Scientist: Which surface does this nanobody cover on its target, a heat shock 70 kDa protein from a fabid plant?

The target sequence is MVQEAERYKAEDEEVKKKVDAKNSLENLAYNMRNTVKDDKFAGKMNPSDKEKIEKAVDETIEWLDRNLLAEVEEFQDKLKELEGLCNPIISNMYQGSGADDIPNGAGYGKSSTGGAGPKIEEVD

The starting nanobody is QVQLVESGGGLVQAGGSLRLSCAASGFSLIFADTAWYRQAPGKEREWVAAIYFPPGERKYADSVKGRFTISRDNAKNTVYLQMNSLKPEDTAVYYCYVNYYRGYWGQGTQVTVSA

Predicted complex (target, then binder):
């Protein structure tokens, strides 16, 4: 009974890791697509960098559609690849004082109401 | 795997300053929402400050506005909370919170402000 429960827990953790890896990659790809389409952010990005992100995002979404049964490691490698391309472009857009001049309204609609802040979410 | 490690807490006299750090691994913070929360003994955890993705205006709870500053160093993958003009009411365990695909919490760092 205890050994059977421990096996179920280990199998659940493996499934959770794969779902997390896939959803992390998918979330980044769609968030970056929305970001480059948002006039407030896209206007601050040179056209070459915008094209690089758009191409990488499209290739990632296409890969996701074709690799529904990929391994955890494959999802994680794709995530590192997409982040590695996007990170320097996003970081360079607002060098200096960080994000002070970037509009905050393009995010996920999160807002502070009387100091409550973002809701705590647990996806599983 | 994702890990968040807070540091920089300690004991300080009222009117003093502390800088909290939250180092992240497993993903790049620039693509995530990041926030600081705090929990005083016997009270509910409360939000303090946040930076959202896409990067934008920083947000603060009214109780800390003008005294606390949230910032991020993308090269070190670390978010900071600079706390100035500390009051005994700021005594709490401070938690780093990050929302990337889902929410992640650090283990917390104790800040104690003596009168």
């Amino acid at each position: 009974m205890v050994q059977e429960a421990e096996r179920y827990k280990a199998e659940d953790e493996e499934v959770k890791k794969k779902v997390d890896a896939k959803n992390s990659l998918e979330n980044l790809a769609y968030n970056m697509r929305n970001t480059v389409k948002d006039d407030k952010f896209a206007g601050k990005m040179n056209p070459s960098d915008k094209e690089k992100i758009e191409k990488a995002v499209d290739e990632t979404i296409e890969w996701l559609d074709r690799n529904l049964l990929a391994e955890v490691e494959e999802f994680q490698d794709k995530l590192k690849e997409l982040e590695g391309l996007c990170n320097p472009i996003i970081s360079n857009m607002y060098q200096g004082s960080g994000a002070d001049d970037i509009p905050n309204g393009a995010g996920y609609g999160k807002s502070s109401t009387g100091g409550a802040g973002p809701k705590i979410e647990e996806v599983d | 795997q994702v890990q968040l490690v807070e540091s920089g807490g300690g004991l300080v006299q009222a009117g003093g300053s502390l800088r909290l750090s939250c180092a992240a691994s497993g993903f790049s913070l620039i693509f995530a929402d990041t926030a600081w929360y705090r929990q005083a003994p016997g009270k509910e955890r409360e939000w303090v400050a946040a930076i959202y993705f896409p990067p934008g205006e920083r947000k603060y709870a009214d109780s800390v506005k003008g005294r606390f500053t949230i910032s991020r160093d993308n090269a070190k993958n670390t978010v900071y909370l600079q706390m100035n003009s500390l009051k005994p009411e700021d005594t709490a365990v401070y938690y780093c919170y990050v929302n990337y695909y889902r929410g992640y919490w650090g283990q917390g760092t104790q800040v104690t402000v003596s009168a």

Colleague: It covers a helical face and a loop-rich tail. Numbering runs sequentially along each chain, with no antibody scheme. The binder's CDR1 lies against target L28, M32 and I90, CDR2 reaches F41 and the tail, and CDR3 sits by D20, S24 and N27. Every structure here, and every gain, loss or tie in binding, is computed rather than measured.

Scientist: How would you classify the effect of F31R with P54L on binding: increased, decreased or unchanged?

Colleague: Greatly decreased, in the prediction. In the parent sequence, our best design so far, F31 rests against target L28, M32, E83, C86 and N87, and P54 against T35 and F41. The variant has no reliable pose. Arginine probably suits that partly oily patch poorly, but either replacement could be responsible.

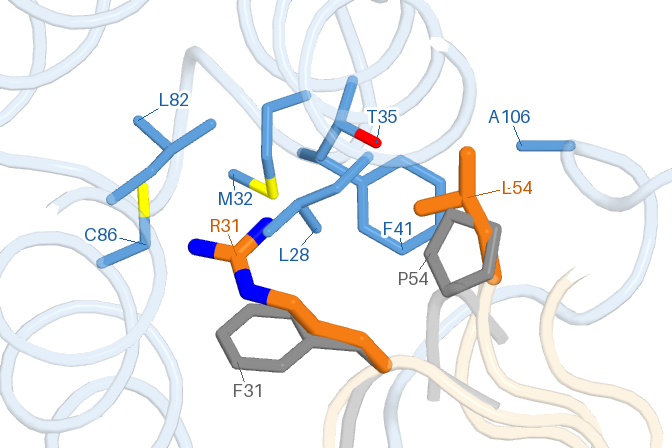
F31R and P54L overlaid on the parent's pose near target L28, M32 and F41, with old side chains gray, new ones orange and target residues blue. In every panel, a dashed line is a polar contact in that particular model; the text counts only contacts that most of the models share.

Scientist: Assume P55G is introduced. Is binding predicted to drop?

Colleague: No, it's predicted to stay about level. The CDR2 proline only grazes target F41, I102 and P103, and glycine grazes F41 and Y94, so little seems to be at stake. The parent sequence stays.

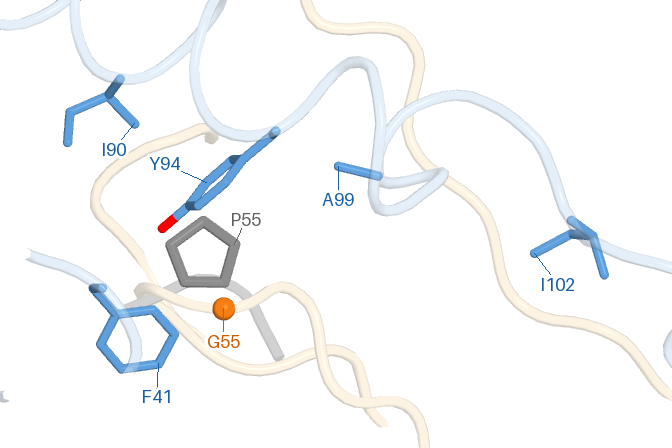
P55G near target F41, Y94 and I102.

Scientist: Is binding better after F31L with P54R?

Colleague: No, it's predicted to be far worse, with no trustworthy pose. Leucine keeps position 31 hydrophobic but lacks the broad ring, while arginine brings charge to a position that touched target F41. This step can't separate the two.

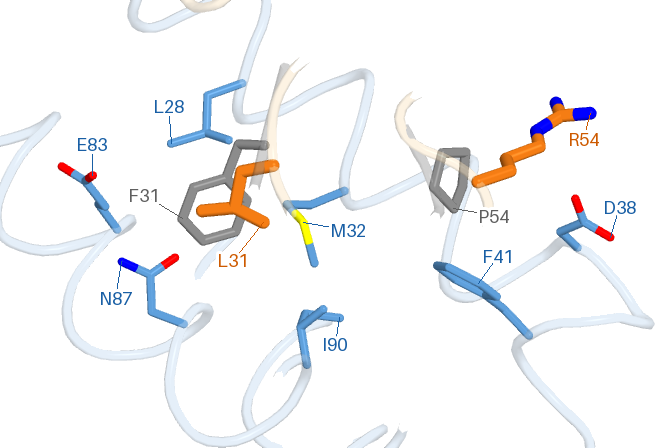
F31L and P54R near target L28, M32 and F41.

Scientist: How would you classify D33Y?

Colleague: As a large predicted decrease. D33 in CDR1 forms a salt bridge with target K110, and the tyrosine variant finds no convincing pose. Lost charge pairing, added bulk or both could explain that.

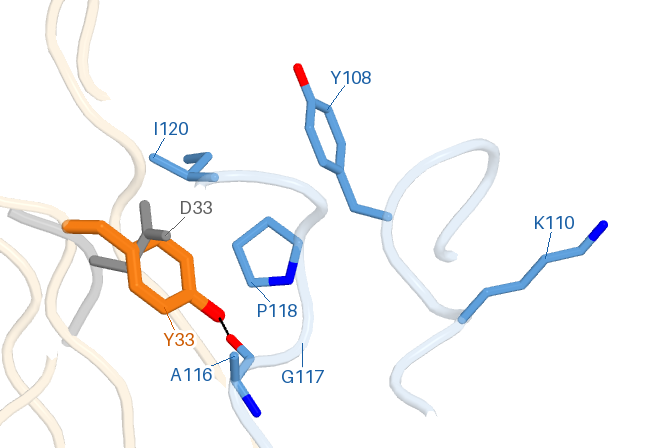
D33Y near target Y108, K110 and P118.

Scientist: Suppose S28L, P55G and R102P go in together. Does predicted binding drop?

Colleague: No, it rises, and this becomes the parent sequence. Binder S28 only brushed target E83 and N87, whereas leucine packs against both. G55 makes a backbone hydrogen bond to target Y94. In CDR3, P102 rests on target D20, giving up arginine's salt bridges to D20 and D124.

The binder also shifts, bringing its F53 onto target N31 and M32 and its P54 onto Y94, while Y100 and Y101 give up some contact. Better packing may outweigh those losses, but no single replacement can take the credit.

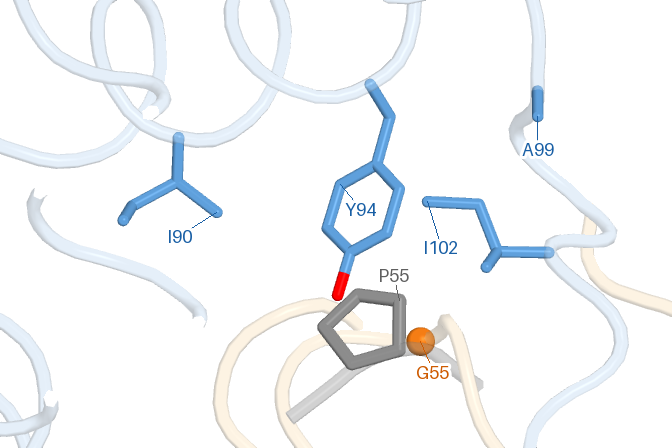
P55G near target I90, Y94 and I102.

Scientist: Is P54D with N99D an improvement?

Colleague: No, predicted binding is much worse, and the pose is uncertain. P54 lay against target F41 and Y94, while N99 in CDR3 had no steady contact. Putting a carboxylate against those rings could be costly, though both replacements are suspects.

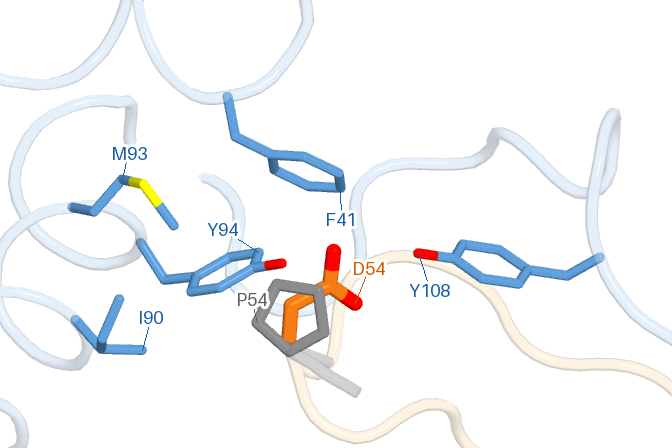
P54D overlaid on the parent's pose near target F41, I90 and Y94.

Scientist: And L29S with N99Y: increased, decreased or unchanged?

Colleague: Sharply decreased, by prediction. Neither position touches the target steadily, before or after. The pose moves, and binder F31 gains target I90, but F53 loses M32 and P54 loses Y94. The replacements may act indirectly, through the shape of the binder's loops.

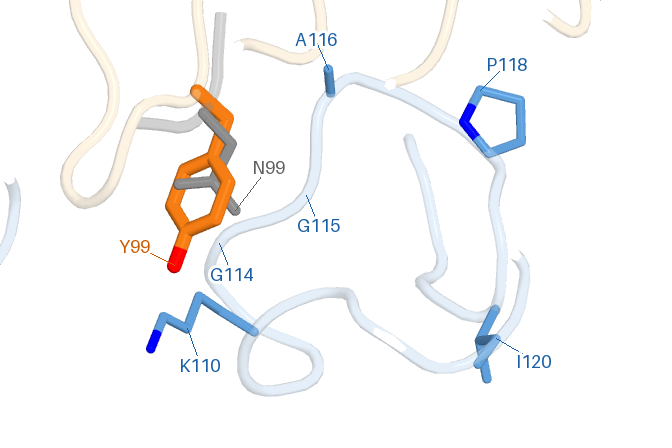
N99Y near target G115, A116 and P118.

Scientist: With L28T and P54I, is binding expected to fall?

Colleague: Yes, it's expected to fall. Threonine trades the binder leucine's packing on target E83 and N87 for a hydrogen bond to E83. In a shifted pose, I54 keeps target F41 and Y94, adds M32 and I90, and makes a backbone hydrogen bond to Y94. Extra contacts evidently don't guarantee a better prediction, and we keep the parent sequence.

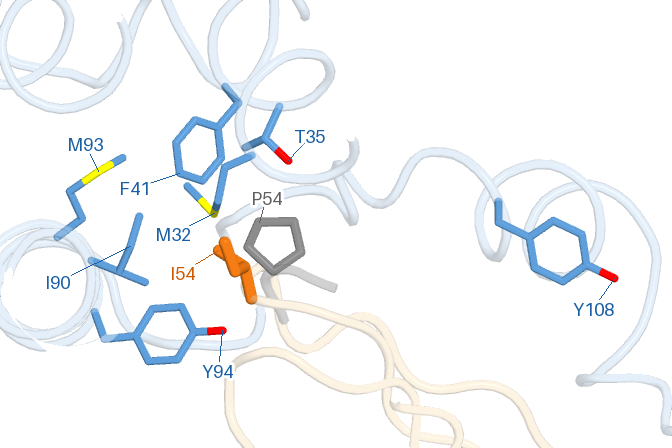
P54I near target M32, F41, I90 and Y94.

Scientist: Is binding better after F31D, R58H and Y100W?

Colleague: No, it's modelled as far worse, without a dependable pose. The step alters F31's packing site, R58's salt bridge from CDR2 to target D101, and Y100, which touched target L79 and hydrogen-bonded to S24 and E83. Aspartate beside target L28, M32 and acidic E83 looks unfavorable, but it isn't tested alone.

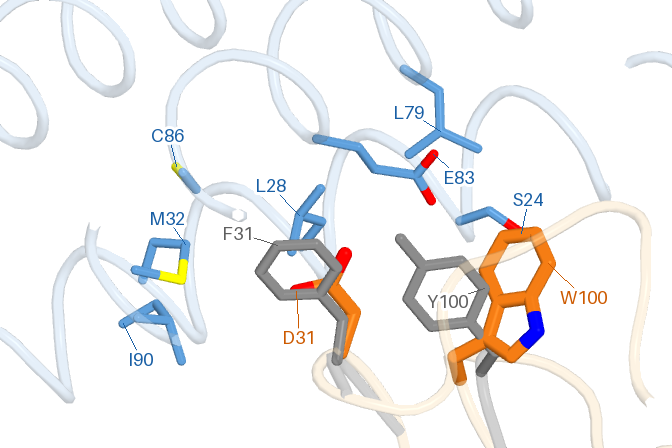
F31D and Y100W overlaid on the parent's pose near target S24, M32, L79 and E83.

Scientist: Where do you class P102L with Y104V?

Colleague: Among the large predicted decreases, with no credible pose. P102 touched target D20, and binder Y104 had no stable contact. Losing proline's rigidity or tyrosine's support might disturb CDR3, but the contacts don't settle it.

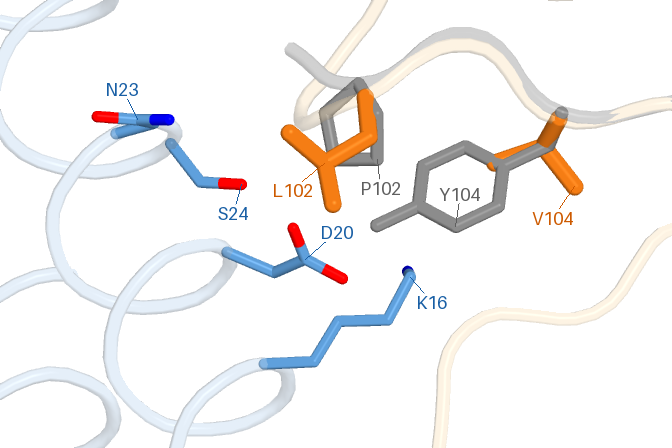
P102L and Y104V overlaid on the parent's pose near target K16, D20 and S24.

Scientist: Assume I30L is made. Is a drop predicted?

Colleague: No, it's predicted to hold roughly steady. Both CDR1 side chains lie against target I90, and leucine also reaches N87. The binder shifts, and its Y97 meets target I120. Either hydrophobic shape seems acceptable, and I30 stays.

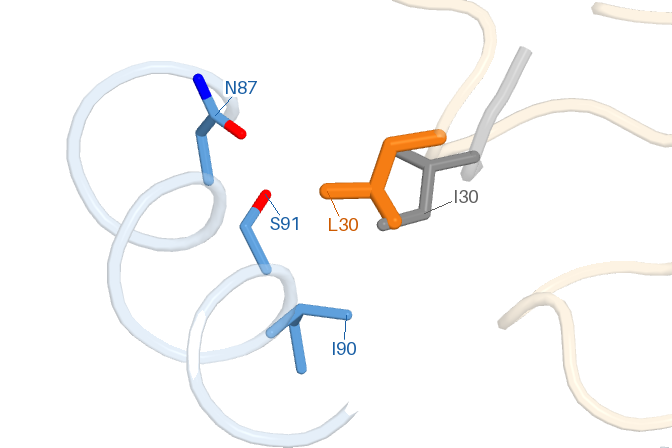
I30L near target N87, I90 and S91.

Scientist: Does N99D with Y101E bind better?

Colleague: No, far worse in the prediction, and the pose is unresolved. N99 had no steady partner, but Y101 lay against target N23 and N27, with backbone hydrogen bonds to S24. Two new acids might be repelled by a region that includes target D20 and E121.

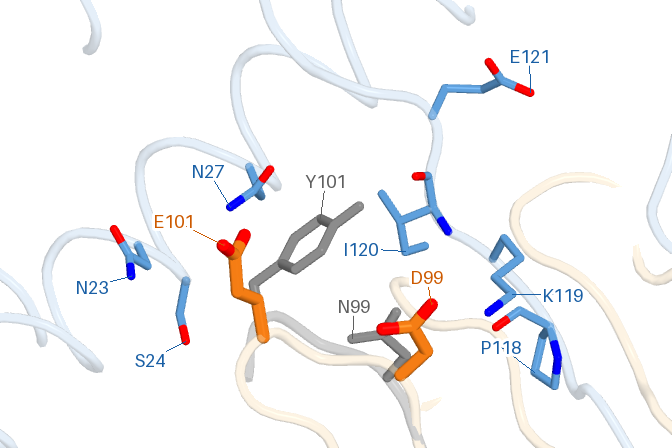
Y101E and N99D overlaid on the parent's pose near target N23, S24, N27 and E121.

Scientist: How would you classify N99D with Y101K?

Colleague: Predicted binding increases, and both enter the parent sequence. D99 now touches target A116. K101 keeps the S24 backbone bonds and the N27 packing, though not N23. As the pose adjusts, binder L28 gains a backbone hydrogen bond to target E83, F31 reaches I90 and Y100 packs on S24, while P54 loses Y94 and E57 loses N104.

Only position 101 differs from the previous step, so lysine is strongly favored over glutamate there, plausibly because of its charge.

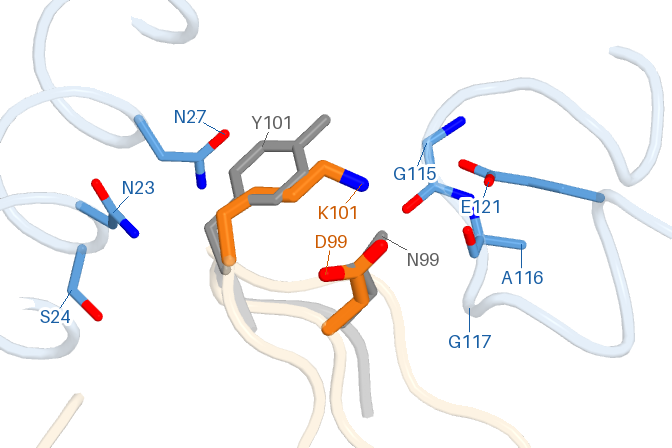
Y101K and N99D near target S24, N27, A116 and E121.

Scientist: Suppose we introduce F31Y, Y52I and R58Y. Is binding predicted to drop?

Colleague: Yes, a steep drop is predicted, and no pose is reliable. In CDR2, Y52 and R58 only skimmed the target by this point, while F31 sat among target L28, M32, E83, C86, N87 and I90. An added hydroxyl may not fit there, though the other replacements could matter too.

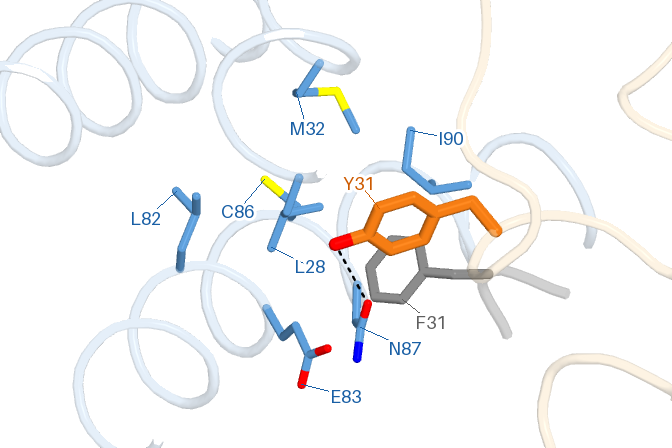
F31Y near target L28, M32, C86 and I90.

Scientist: Is binding better after K101Y?

Colleague: No, it's predicted to be worse. Tyrosine keeps target N27 and one hydrogen bond to S24, but loses the backbone-to-backbone one. The pose shifts, taking binder I30 off target Y94 and F31 off I90. This single reversal shows that lysine itself helps the prediction when D99 is present, so K101 stays.

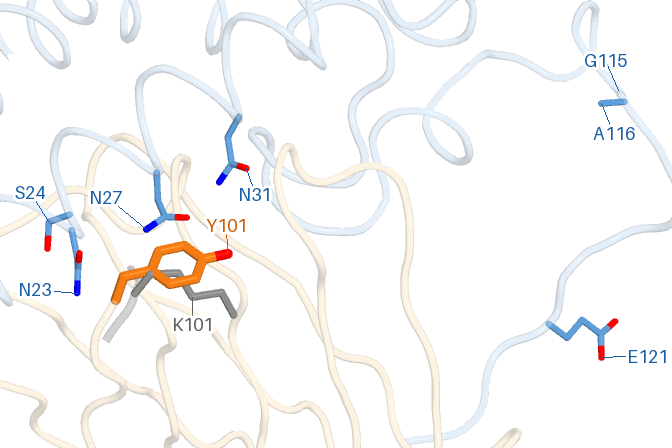
K101Y near target S24, N27 and E121.

Scientist: What about A50R: increased, decreased or unchanged?

Colleague: Increased, as computed, and it joins the parent sequence. This CDR2 alanine grazed target I120, and arginine merely grazes G115 and A116, so its own contacts don't explain the gain. The binder resettles, with framework V2 on target D20, Y100 on N27, and a backbone hydrogen bond between F31 and N31. Binder L28 loses target N87, and Y100 loses L79 and its bond to S24.

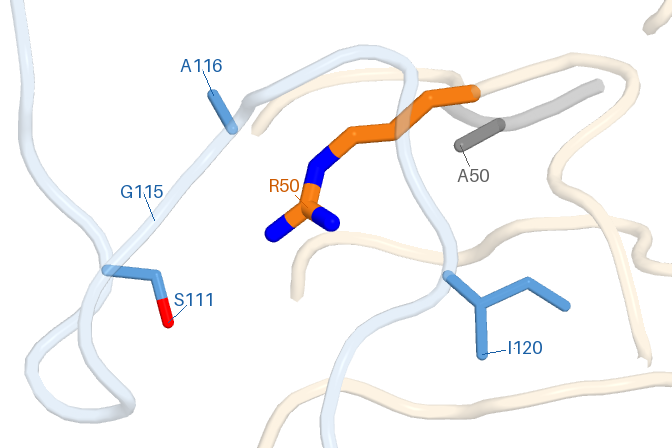
A50R near target G115, A116 and I120.

Scientist: Which design comes out best overall?

Colleague: That one, carrying S28L, A50R, P55G, N99D, Y101K and R102P. Its predicted binding is far better than the start's, and its modelled interface is confident.

Its sequence is QVQLVESGGGLVQAGGSLRLSCAASGFLLIFADTAWYRQAPGKEREWVARIYFPGGERKYADSVKGRFTISRDNAKNTVYLQMNSLKPEDTAVYYCYVDYKPGYWGQGTQVTVSA

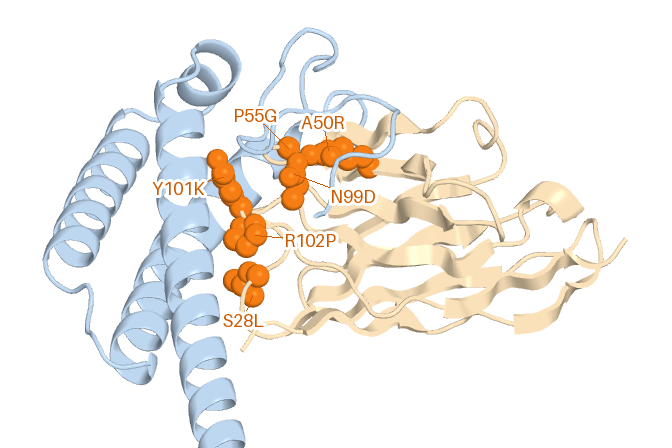
The final complex, with the target pale blue, the binder pale orange and side chains that differ from the start as orange spheres.

Scientist: So what does this target want from a binder?

Colleague: The predictions favor hydrophobic packing on its helices. Binder F31 sits at the center, against target L28, M32, C86 and I90. Around it are leucine at 28 on target E83, isoleucine or leucine at 30 on I90, F53 on M32 and I90, and P54 on F41 and Y94. Binder V2 holds target D20, while Y100 and K101 meet N27, with lysine preferred to tyrosine and especially to glutamate. Arginine is favored over alanine at 50, apparently indirectly.

The predictions argue against tyrosine at 33 and an acidic pair at 99 and 101. They also suggest leaving F31 and P54 alone: every variant replacing either scores lower in predicted binding, though always with other replacements alongside.